# Side-chain swaps in a minibinder against a Streptosporangium YbaB/EbfC family protein

Target, a YbaB/EbfC DNA-binding family protein: MGYPDEAALRRMEDGLGDIVGEGEAADGLVRAVTDAAGRLVKITFNPRVMRMDSQALAEETGAAVRRAQEDGQRRTHELVGGALGRSAPEHLPDHTEFWNGLREMREAFDRSMTDREAEVARRLRDLD

Starting binder, 80 residues: STSAKQRAIYAVLTDLLQEIVSGLDQLGDDAEGMRLRREFQSLLDRLEDAVERNDVRGMERVVRALRRLLRKVRRAVARQ

Here is the predicted structure of the unmutated complex.
Amino acid sequence: MGYPDEAALRRMEDGLGDIVGEGEAADGLVRAVTDAAGRLVKITFNPRVMRMDSQALAEETGAAVRRAQEDGQRRTHELVGGALGRSAPEHLPDHTEFWNGLREMREAFDRSMTDREAEVARRLRDLD
Amino acid sequence: STSAKQRAIYAVLTDLLQEIVSGLDQLGDDAEGMRLRREFQSLLDRLEDAVERNDVRGMERVVRALRRLLRKVRRAVARQ
């Protein structure tokens, strides 16, 4: 099993800038569009929404927005999953989470390297 | 304030780093194993620099370099 090829990584890199979430409610009478960050970009009402109770319209509009946000998340996870060659983790790390993990791993790796290099040097001296 | 693109890149980096460490742990301390470990160290230097500067293009370049390293590591593991 190989790591995903360059094409899958390229698709993620190119596709993430174009992510839009779309959601509908009220049998398609309410549509919402969100950007990659989940921010609302547009709401569209079919004129027939004027037949709806105002509270019902408000609830359906909220549903459309949530569905748009979920759609954008799903599309993002599909692109990341393609690049990983497996399902993307539900939580994608932010900067602080990533940096802390990277520093922890780096420190452990550097200690291991110091130990390995010292052991190699000792073995070379002993062969003389 | 981390963008969706940055989060996706961080997820890919996390996976690559774990795969490389796992592969390196399977290698001996011979010349090839030590060269691959030092190459990883160098890429970690580049990665830390790109992350500290919020250099997304730099992070993308490091992803590609890490993928190349992972292939080398996997080939070395397979030869043992």

The binder has three helices. Helix 1 reaches from the target's N-terminal region to the loop around Leu92 and on to Phe98. Helix 2 follows a target helix bearing Trp99, Leu102, Met105, Phe109 and Met113, flanked by arginines. Helix 3 faces target Tyr3, Glu6, Leu9 and Glu13.

All structures and outcomes here are model predictions, and experiments might show otherwise. Each variant is built on and compared with the template, the best design so far. Swapped residues belong to the binder, and their contact partners to the target.

## Asp15Tyr and Asp45Thr

Asp15 hydrogen-bonds to target Tyr3, touches Leu84 and pairs with Arg86, while Asp45 pairs with Arg106. The variant matches the template in silico. Tyr15 lies against Pro4, Leu84 and Ser87, and Thr45 hydrogen-bonds to Arg106, so new contacts may offset the lost salt bridges.

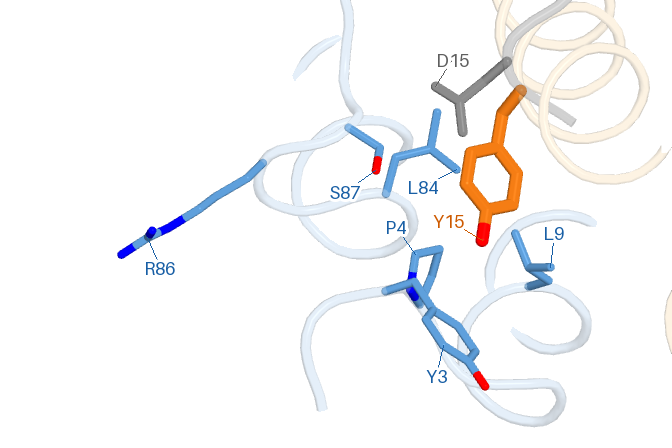
Asp15Tyr near target Tyr3, Pro4, Leu84 and Arg86, with the old side chain gray, the new one orange and target residues blue. Only one of the repeated predictions is pictured each time, with dashes for its possible hydrogen bonds; the text follows the consensus of the predictions, so the two can differ.

## Leu24Gln, Arg37Met, Arg38Ser and Leu47Val

Leu24 touches target Phe109; Arg37 lies along Phe109, Met113 and Arg116; Arg38 grazes Met113 and Glu117; and Leu47 meets Leu102. Computed performance is essentially unchanged. Gln24 leaves Phe109 but makes a backbone hydrogen bond to Arg116. Met37 keeps the arginine's partners and Val47 reaches Phe98 and Leu102, which probably preserves enough nonpolar packing.

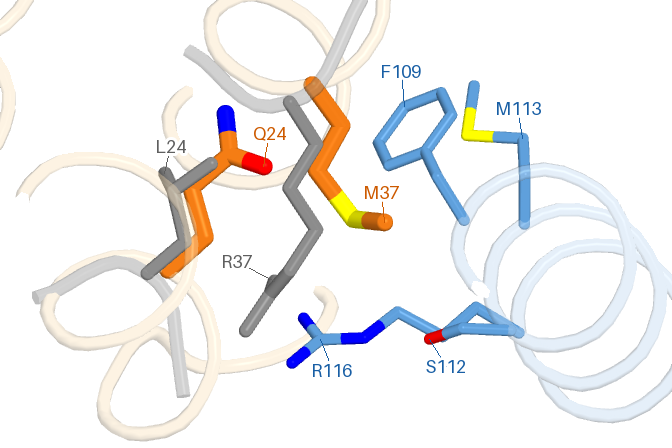
Arg37Met and Leu24Gln beside target Phe109, Met113 and Arg116.

## Lys5Glu and Thr14Ala

Lys5 rests on target Leu16, and Thr14 only brushes Pro93 and Phe98. In silico, the pair makes no clear difference. Glu5 still meets Leu16, suggesting that this contact uses the side chain's carbons more than its charge.

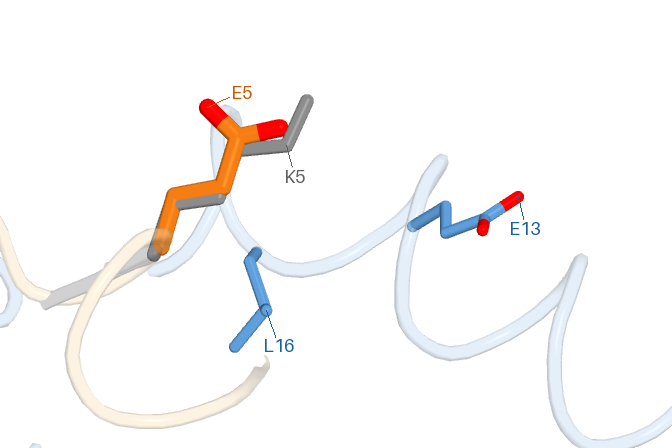
Lys5Glu with target Glu13 and Leu16.

## Arg7Lys and Asp45Glu

Arg7 contacts target Leu92 and Asp94 and hydrogen-bonds to the Leu92 backbone; Asp45 pairs with Arg106. These conservative swaps leave the variant level with the template. Both residues keep their neighbors but lose those polar bonds, which therefore seem dispensable.

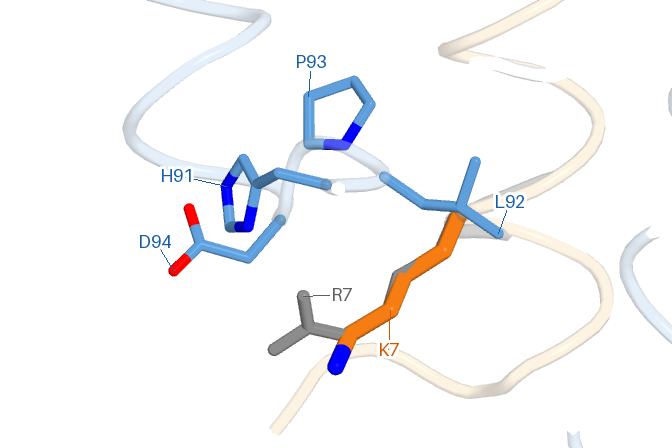
Arg7Lys at the target loop from His91 to Asp94.

## Val21Lys, Asp29Asn, Leu47Asn and Glu48Ile

Val21 touches target Met105, Asp29 pairs with Arg116, and Leu47 meets Leu102. Glu48 lies on Trp99 and Leu102 and forms salt bridges with Arg103 and Arg106. The prediction shows neither gain nor loss. Lys21 reaches Phe109, Asn29 hydrogen-bonds to Arg116, and Asn47 stays on Leu102. Ile48 covers Trp99, Leu102 and Arg106, perhaps trading charge pairing for comparable nonpolar contact.

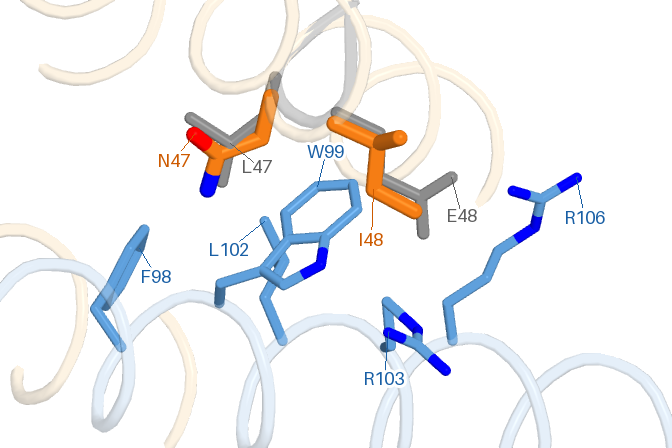
Glu48Ile and Leu47Asn facing target Trp99, Leu102, Arg103 and Arg106.

## Arg7Asn, Tyr10Phe, Glu52Asp and Glu60Phe

Arg7 holds the target's Leu92 loop, and Tyr10 sits against Pro93, Asp94, His95 and Phe98, hydrogen-bonding to His95. Glu52 touches Trp99, and Glu60 lies near the like-charged Glu13. This variant ties with the template in silico. Asn7 shifts toward Pro93, Asp52 nearly leaves Trp99, and Phe60 meets Met12 and Glu13. Phe10 keeps the ring's packing, so the hydroxyl appears optional.

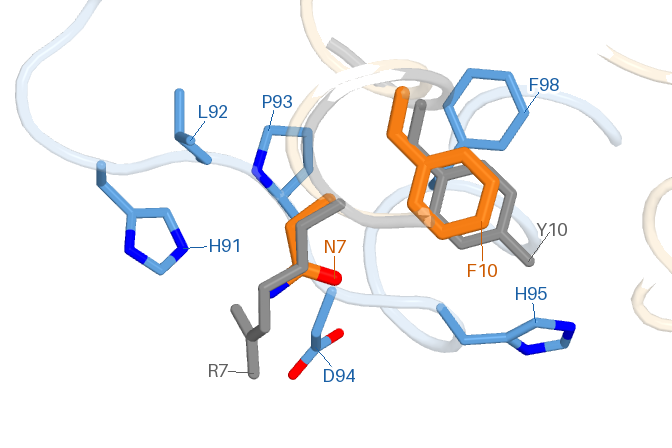
Tyr10Phe and Arg7Asn near target Pro93, Asp94, His95 and Phe98.

## Glu19His and Val63Phe

Glu19 lies just within reach of target Tyr3, and Val63 touches Leu9. The modelled result stays about the same. His19 settles against Tyr3 and Phe63 remains on Leu9, but contacts lost along binder helix 1 may cancel any benefit from the rings.

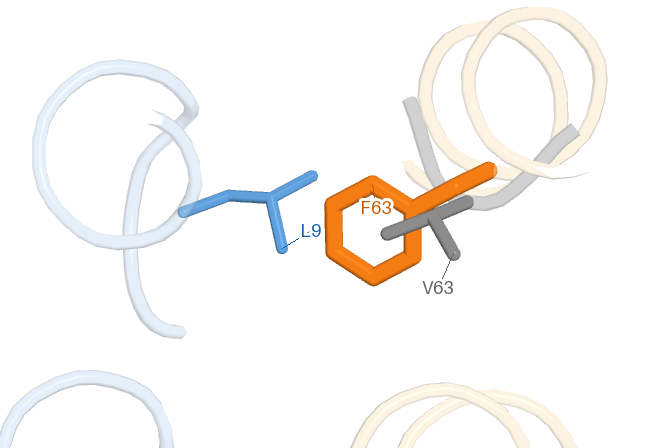
Val63Phe beside target Leu9.

## Glu19Leu and Leu24Asp

Glu19 skims target Tyr3, while Leu24 rests on Phe109. The variant underperforms in silico by a large margin. The pose shifts, neither new residue keeps a steady contact, and the binder loses its hydrogen bonds to the Leu92 and His95 backbones. Since glutamine is tolerated at position 24, placing a charge beside Phe109 is a plausible cause, though Leu19 may contribute.

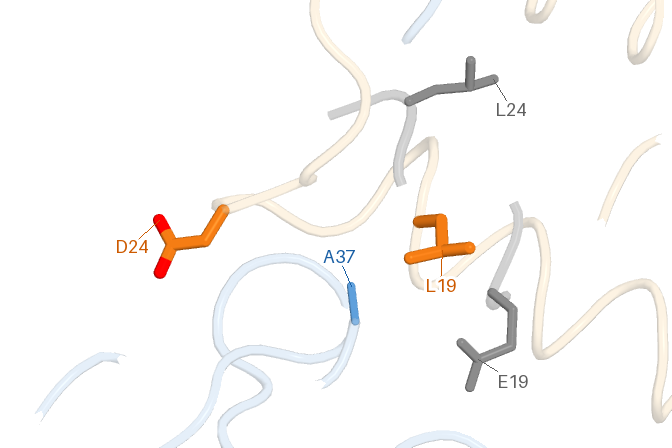
Leu24Asp and Glu19Leu, with the old binder laid onto the new pose and target Ala37 drawn.

## Arg7Glu and Glu48Arg

Arg7 bonds to the target Leu92 backbone, and Glu48 pairs with Arg103 and Arg106. Reversing both charges leaves computed performance steady. Glu7 lies along Leu92, Pro93 and Asp94, while Arg48 stays on Trp99, close to the like-charged Arg106. The contacts do not explain why this costs so little.

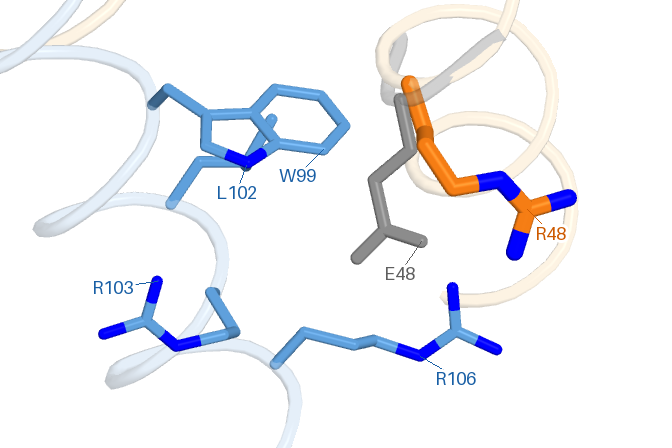
Glu48Arg among target Trp99, Leu102, Arg103 and Arg106.

## Arg38His and Arg74Lys

Both arginines are marginal, Arg38 near target Met113 and Glu117 and Arg74 near the N-terminus. The variant is on a par with the template in silico. His38 touches Met113 and hydrogen-bonds to Glu117, whereas Lys74 has no steady partner. These edge positions probably contribute little.

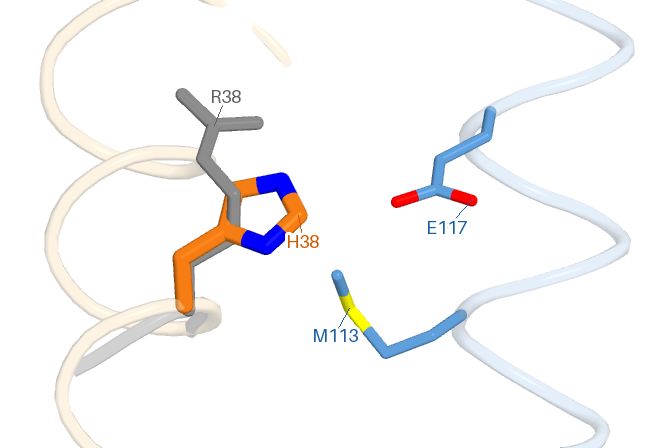
Arg38His with target Met113 and Glu117.

## Leu24Phe, Arg37Asp, Phe40Ile and Arg74Tyr

Leu24, Arg37 and Phe40 surround target Phe109, with Phe40 also on Met105 and Arg37 near the like-charged Arg116. Arg74 grazes Tyr3. No clear change is predicted. Asp37 forms a salt bridge with Arg116, Tyr74 meets Tyr3, and Phe24 and Ile40 keep Phe109 covered. Packing lost elsewhere may balance the improved charge match.

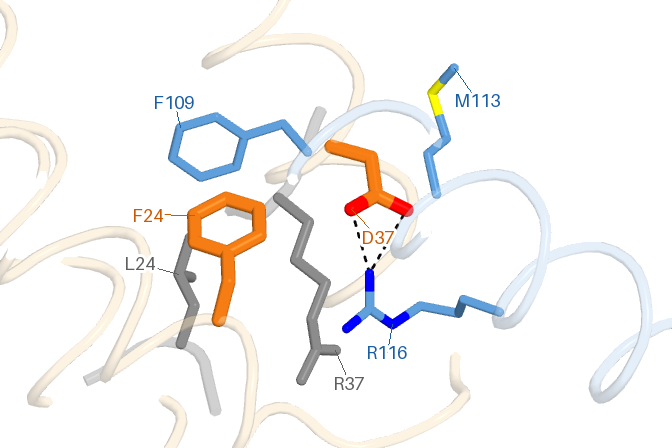
Arg37Asp and Leu24Phe near target Phe109, Met113 and Arg116.

## Arg37Met, Phe40Lys, Glu60Ile and Arg67Lys

Arg37 and Phe40 contact target Phe109, and Glu60 adjoins Glu13. Arg67 lies on Tyr3, hydrogen-bonds to the Pro4 backbone and pairs with Glu6. Together, the swaps plainly underperform in silico. Met37 stays on Phe109 and Ile60 on Glu13, but Lys40 hardly reaches Met105 or Phe109, and Lys67 loses the salt bridge. Exchanging a hydrophobic residue for a charged one at position 40 is a likely cost, although it is not isolated.

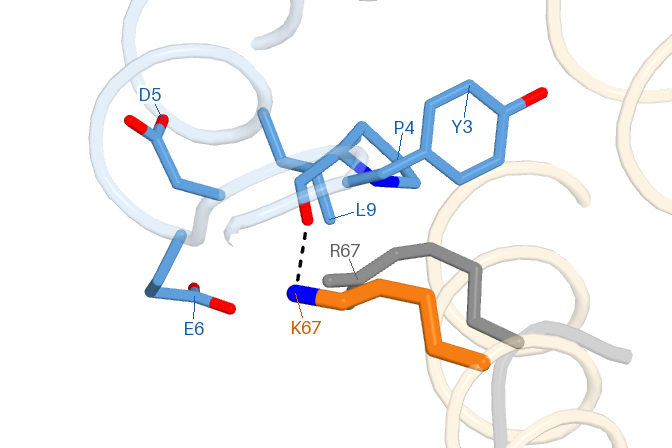
Arg67Lys beside target Tyr3, Pro4 and Glu6.

## Arg7Met, Ala8Gly, Leu44Met and Glu48Tyr

Arg7 contacts target Leu92 and Asp94, Ala8 touches Leu16, and Leu44 meets Met105 and Arg106. Glu48 lies on Trp99 and Leu102, paired with Arg103 and Arg106. In silico, this variant outperforms the template and replaces it, carrying all four swaps forward.

Met7 keeps Leu92, Gly8 makes only faint contact, and Met44 extends to Phe109. Tyr48 spreads across Trp99, Leu102, Arg103 and Arg106. An aromatic ring can pack against both hydrophobic side chains and arginines, which may explain a gain not seen with isoleucine or arginine here. No single swap can be credited.

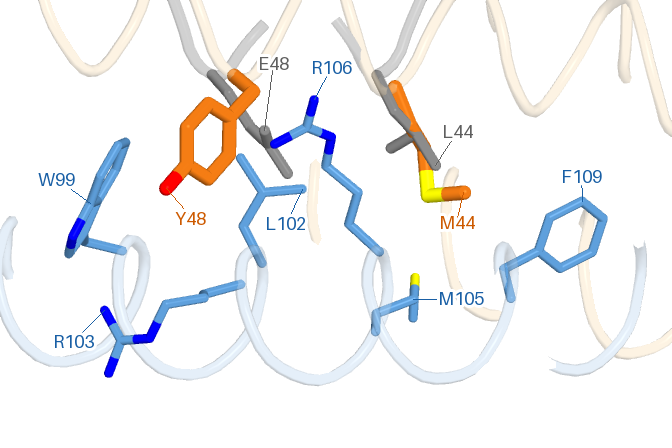
Glu48Tyr and Leu44Met along target Trp99, Leu102, Arg103, Met105, Arg106 and Phe109.

## Ile9Phe and Arg67Tyr

Ile9 scarcely reaches target Met12, and Arg67 engages Tyr3, Pro4 and Glu6. The variant keeps pace with the new template in silico. Phe9 meets Leu9, and Tyr67 lies against Tyr3, Asp5 and Glu6, so added packing may compensate for arginine's polar bonds.

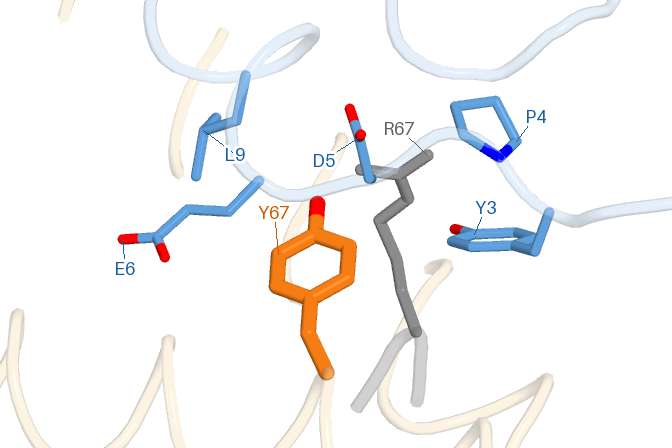
Arg67Tyr near target Tyr3, Asp5 and Glu6.

## Val12Ile and Arg67Ala

Val12 touches target Met12, while Arg67 holds Tyr3, Pro4 and Glu6. The template outperforms this variant in silico. Ile12 turns toward Ala83 and Leu84, and Ala67 retains only a faint contact with Pro4. Unlike tyrosine, alanine offers almost nothing in exchange for arginine's contacts, a likely reason for the drop, though Ile12 may share responsibility.

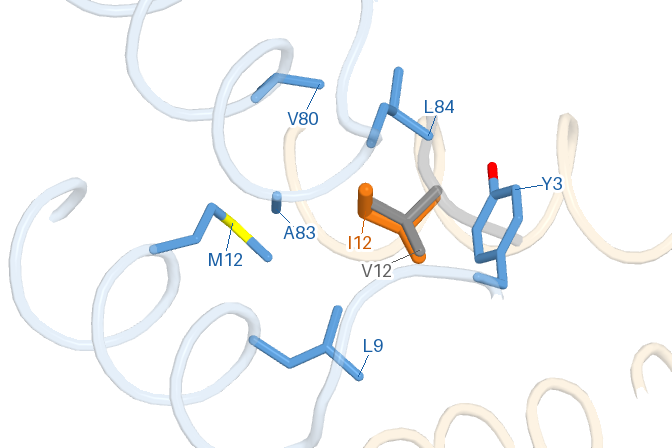
Val12Ile among target Met12, Ala83 and Leu84.

## Ala4Pro and Asp15Tyr

Ala4 touches target Ala36, and Asp15 contacts Tyr3, Leu84 and Arg86. This pair outperforms the template in silico, and both swaps are kept. Binder Pro4 meets Gly72, binder Lys5 gains a backbone-to-backbone hydrogen bond with Ala36, and Tyr15 rests on target Pro4, Leu84 and Ser87.

Proline suits the first turn of a helix and may help position the neighboring backbone. Tyr15 made the same contacts in the earlier Asp15Tyr and Asp45Thr variant without a gain, so the benefit may depend on the proline or the changed template.

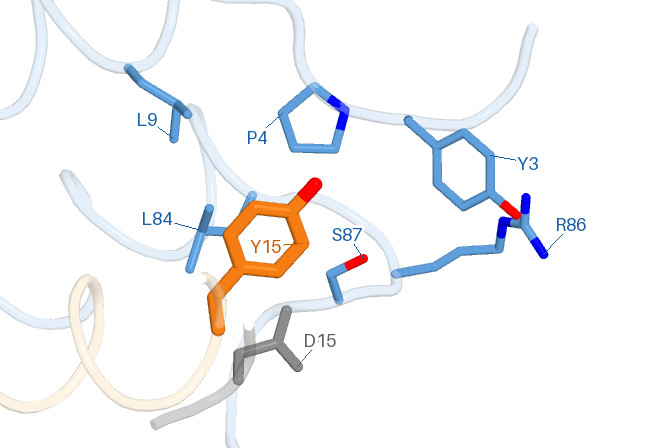
Asp15Tyr with target Tyr3, Pro4, Leu84, Arg86 and Ser87.

## Final design

The best design carries Ala4Pro, Arg7Met, Ala8Gly, Asp15Tyr, Leu44Met and Glu48Tyr. It far outperforms the starting binder in silico, and its interface is predicted with confidence.

Final sequence: STSPKQMGIYAVLTYLLQEIVSGLDQLGDDAEGMRLRREFQSLMDRLYDAVERNDVRGMERVVRALRRLLRKVRRAVARQ

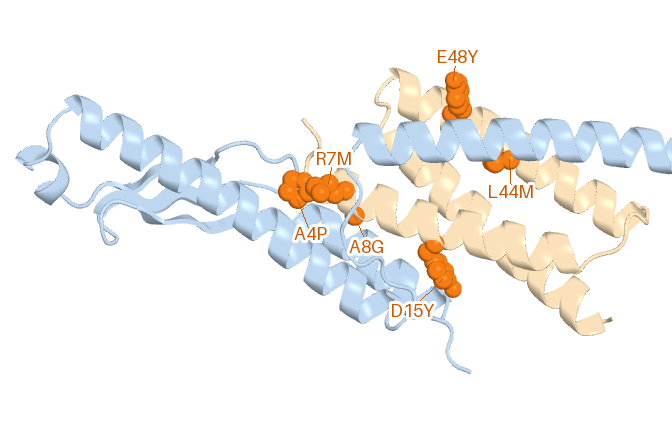
The final complex, with the target pale blue, the binder pale orange and side chains that differ from the start as orange spheres.

## What the target wants

The predictions favor broad nonpolar coverage of the target helix from Phe98 to Met113. Binder Leu13, Leu17, Leu24, Phe40, Met44, Leu47 and Val51 supply much of it, with an aromatic ring at position 10 against His95 and Phe98. The improved combinations place tyrosine at 48 over Trp99 and the nearby arginines, methionine at 44, tyrosine at 15 against Leu84, and proline at 4 near the Ala36 loop. Binder position 67 appears to prefer arginine or a large ring facing the target's N-terminal region.

Individual salt bridges from binder positions 29, 45 and 48 look replaceable, and positions 7 and 38 accept varied chemistry. The predictions argue against aspartate at 24 or lysine at 40, both beside target Phe109, and against alanine or possibly lysine at 67, although each was tested only alongside other swaps.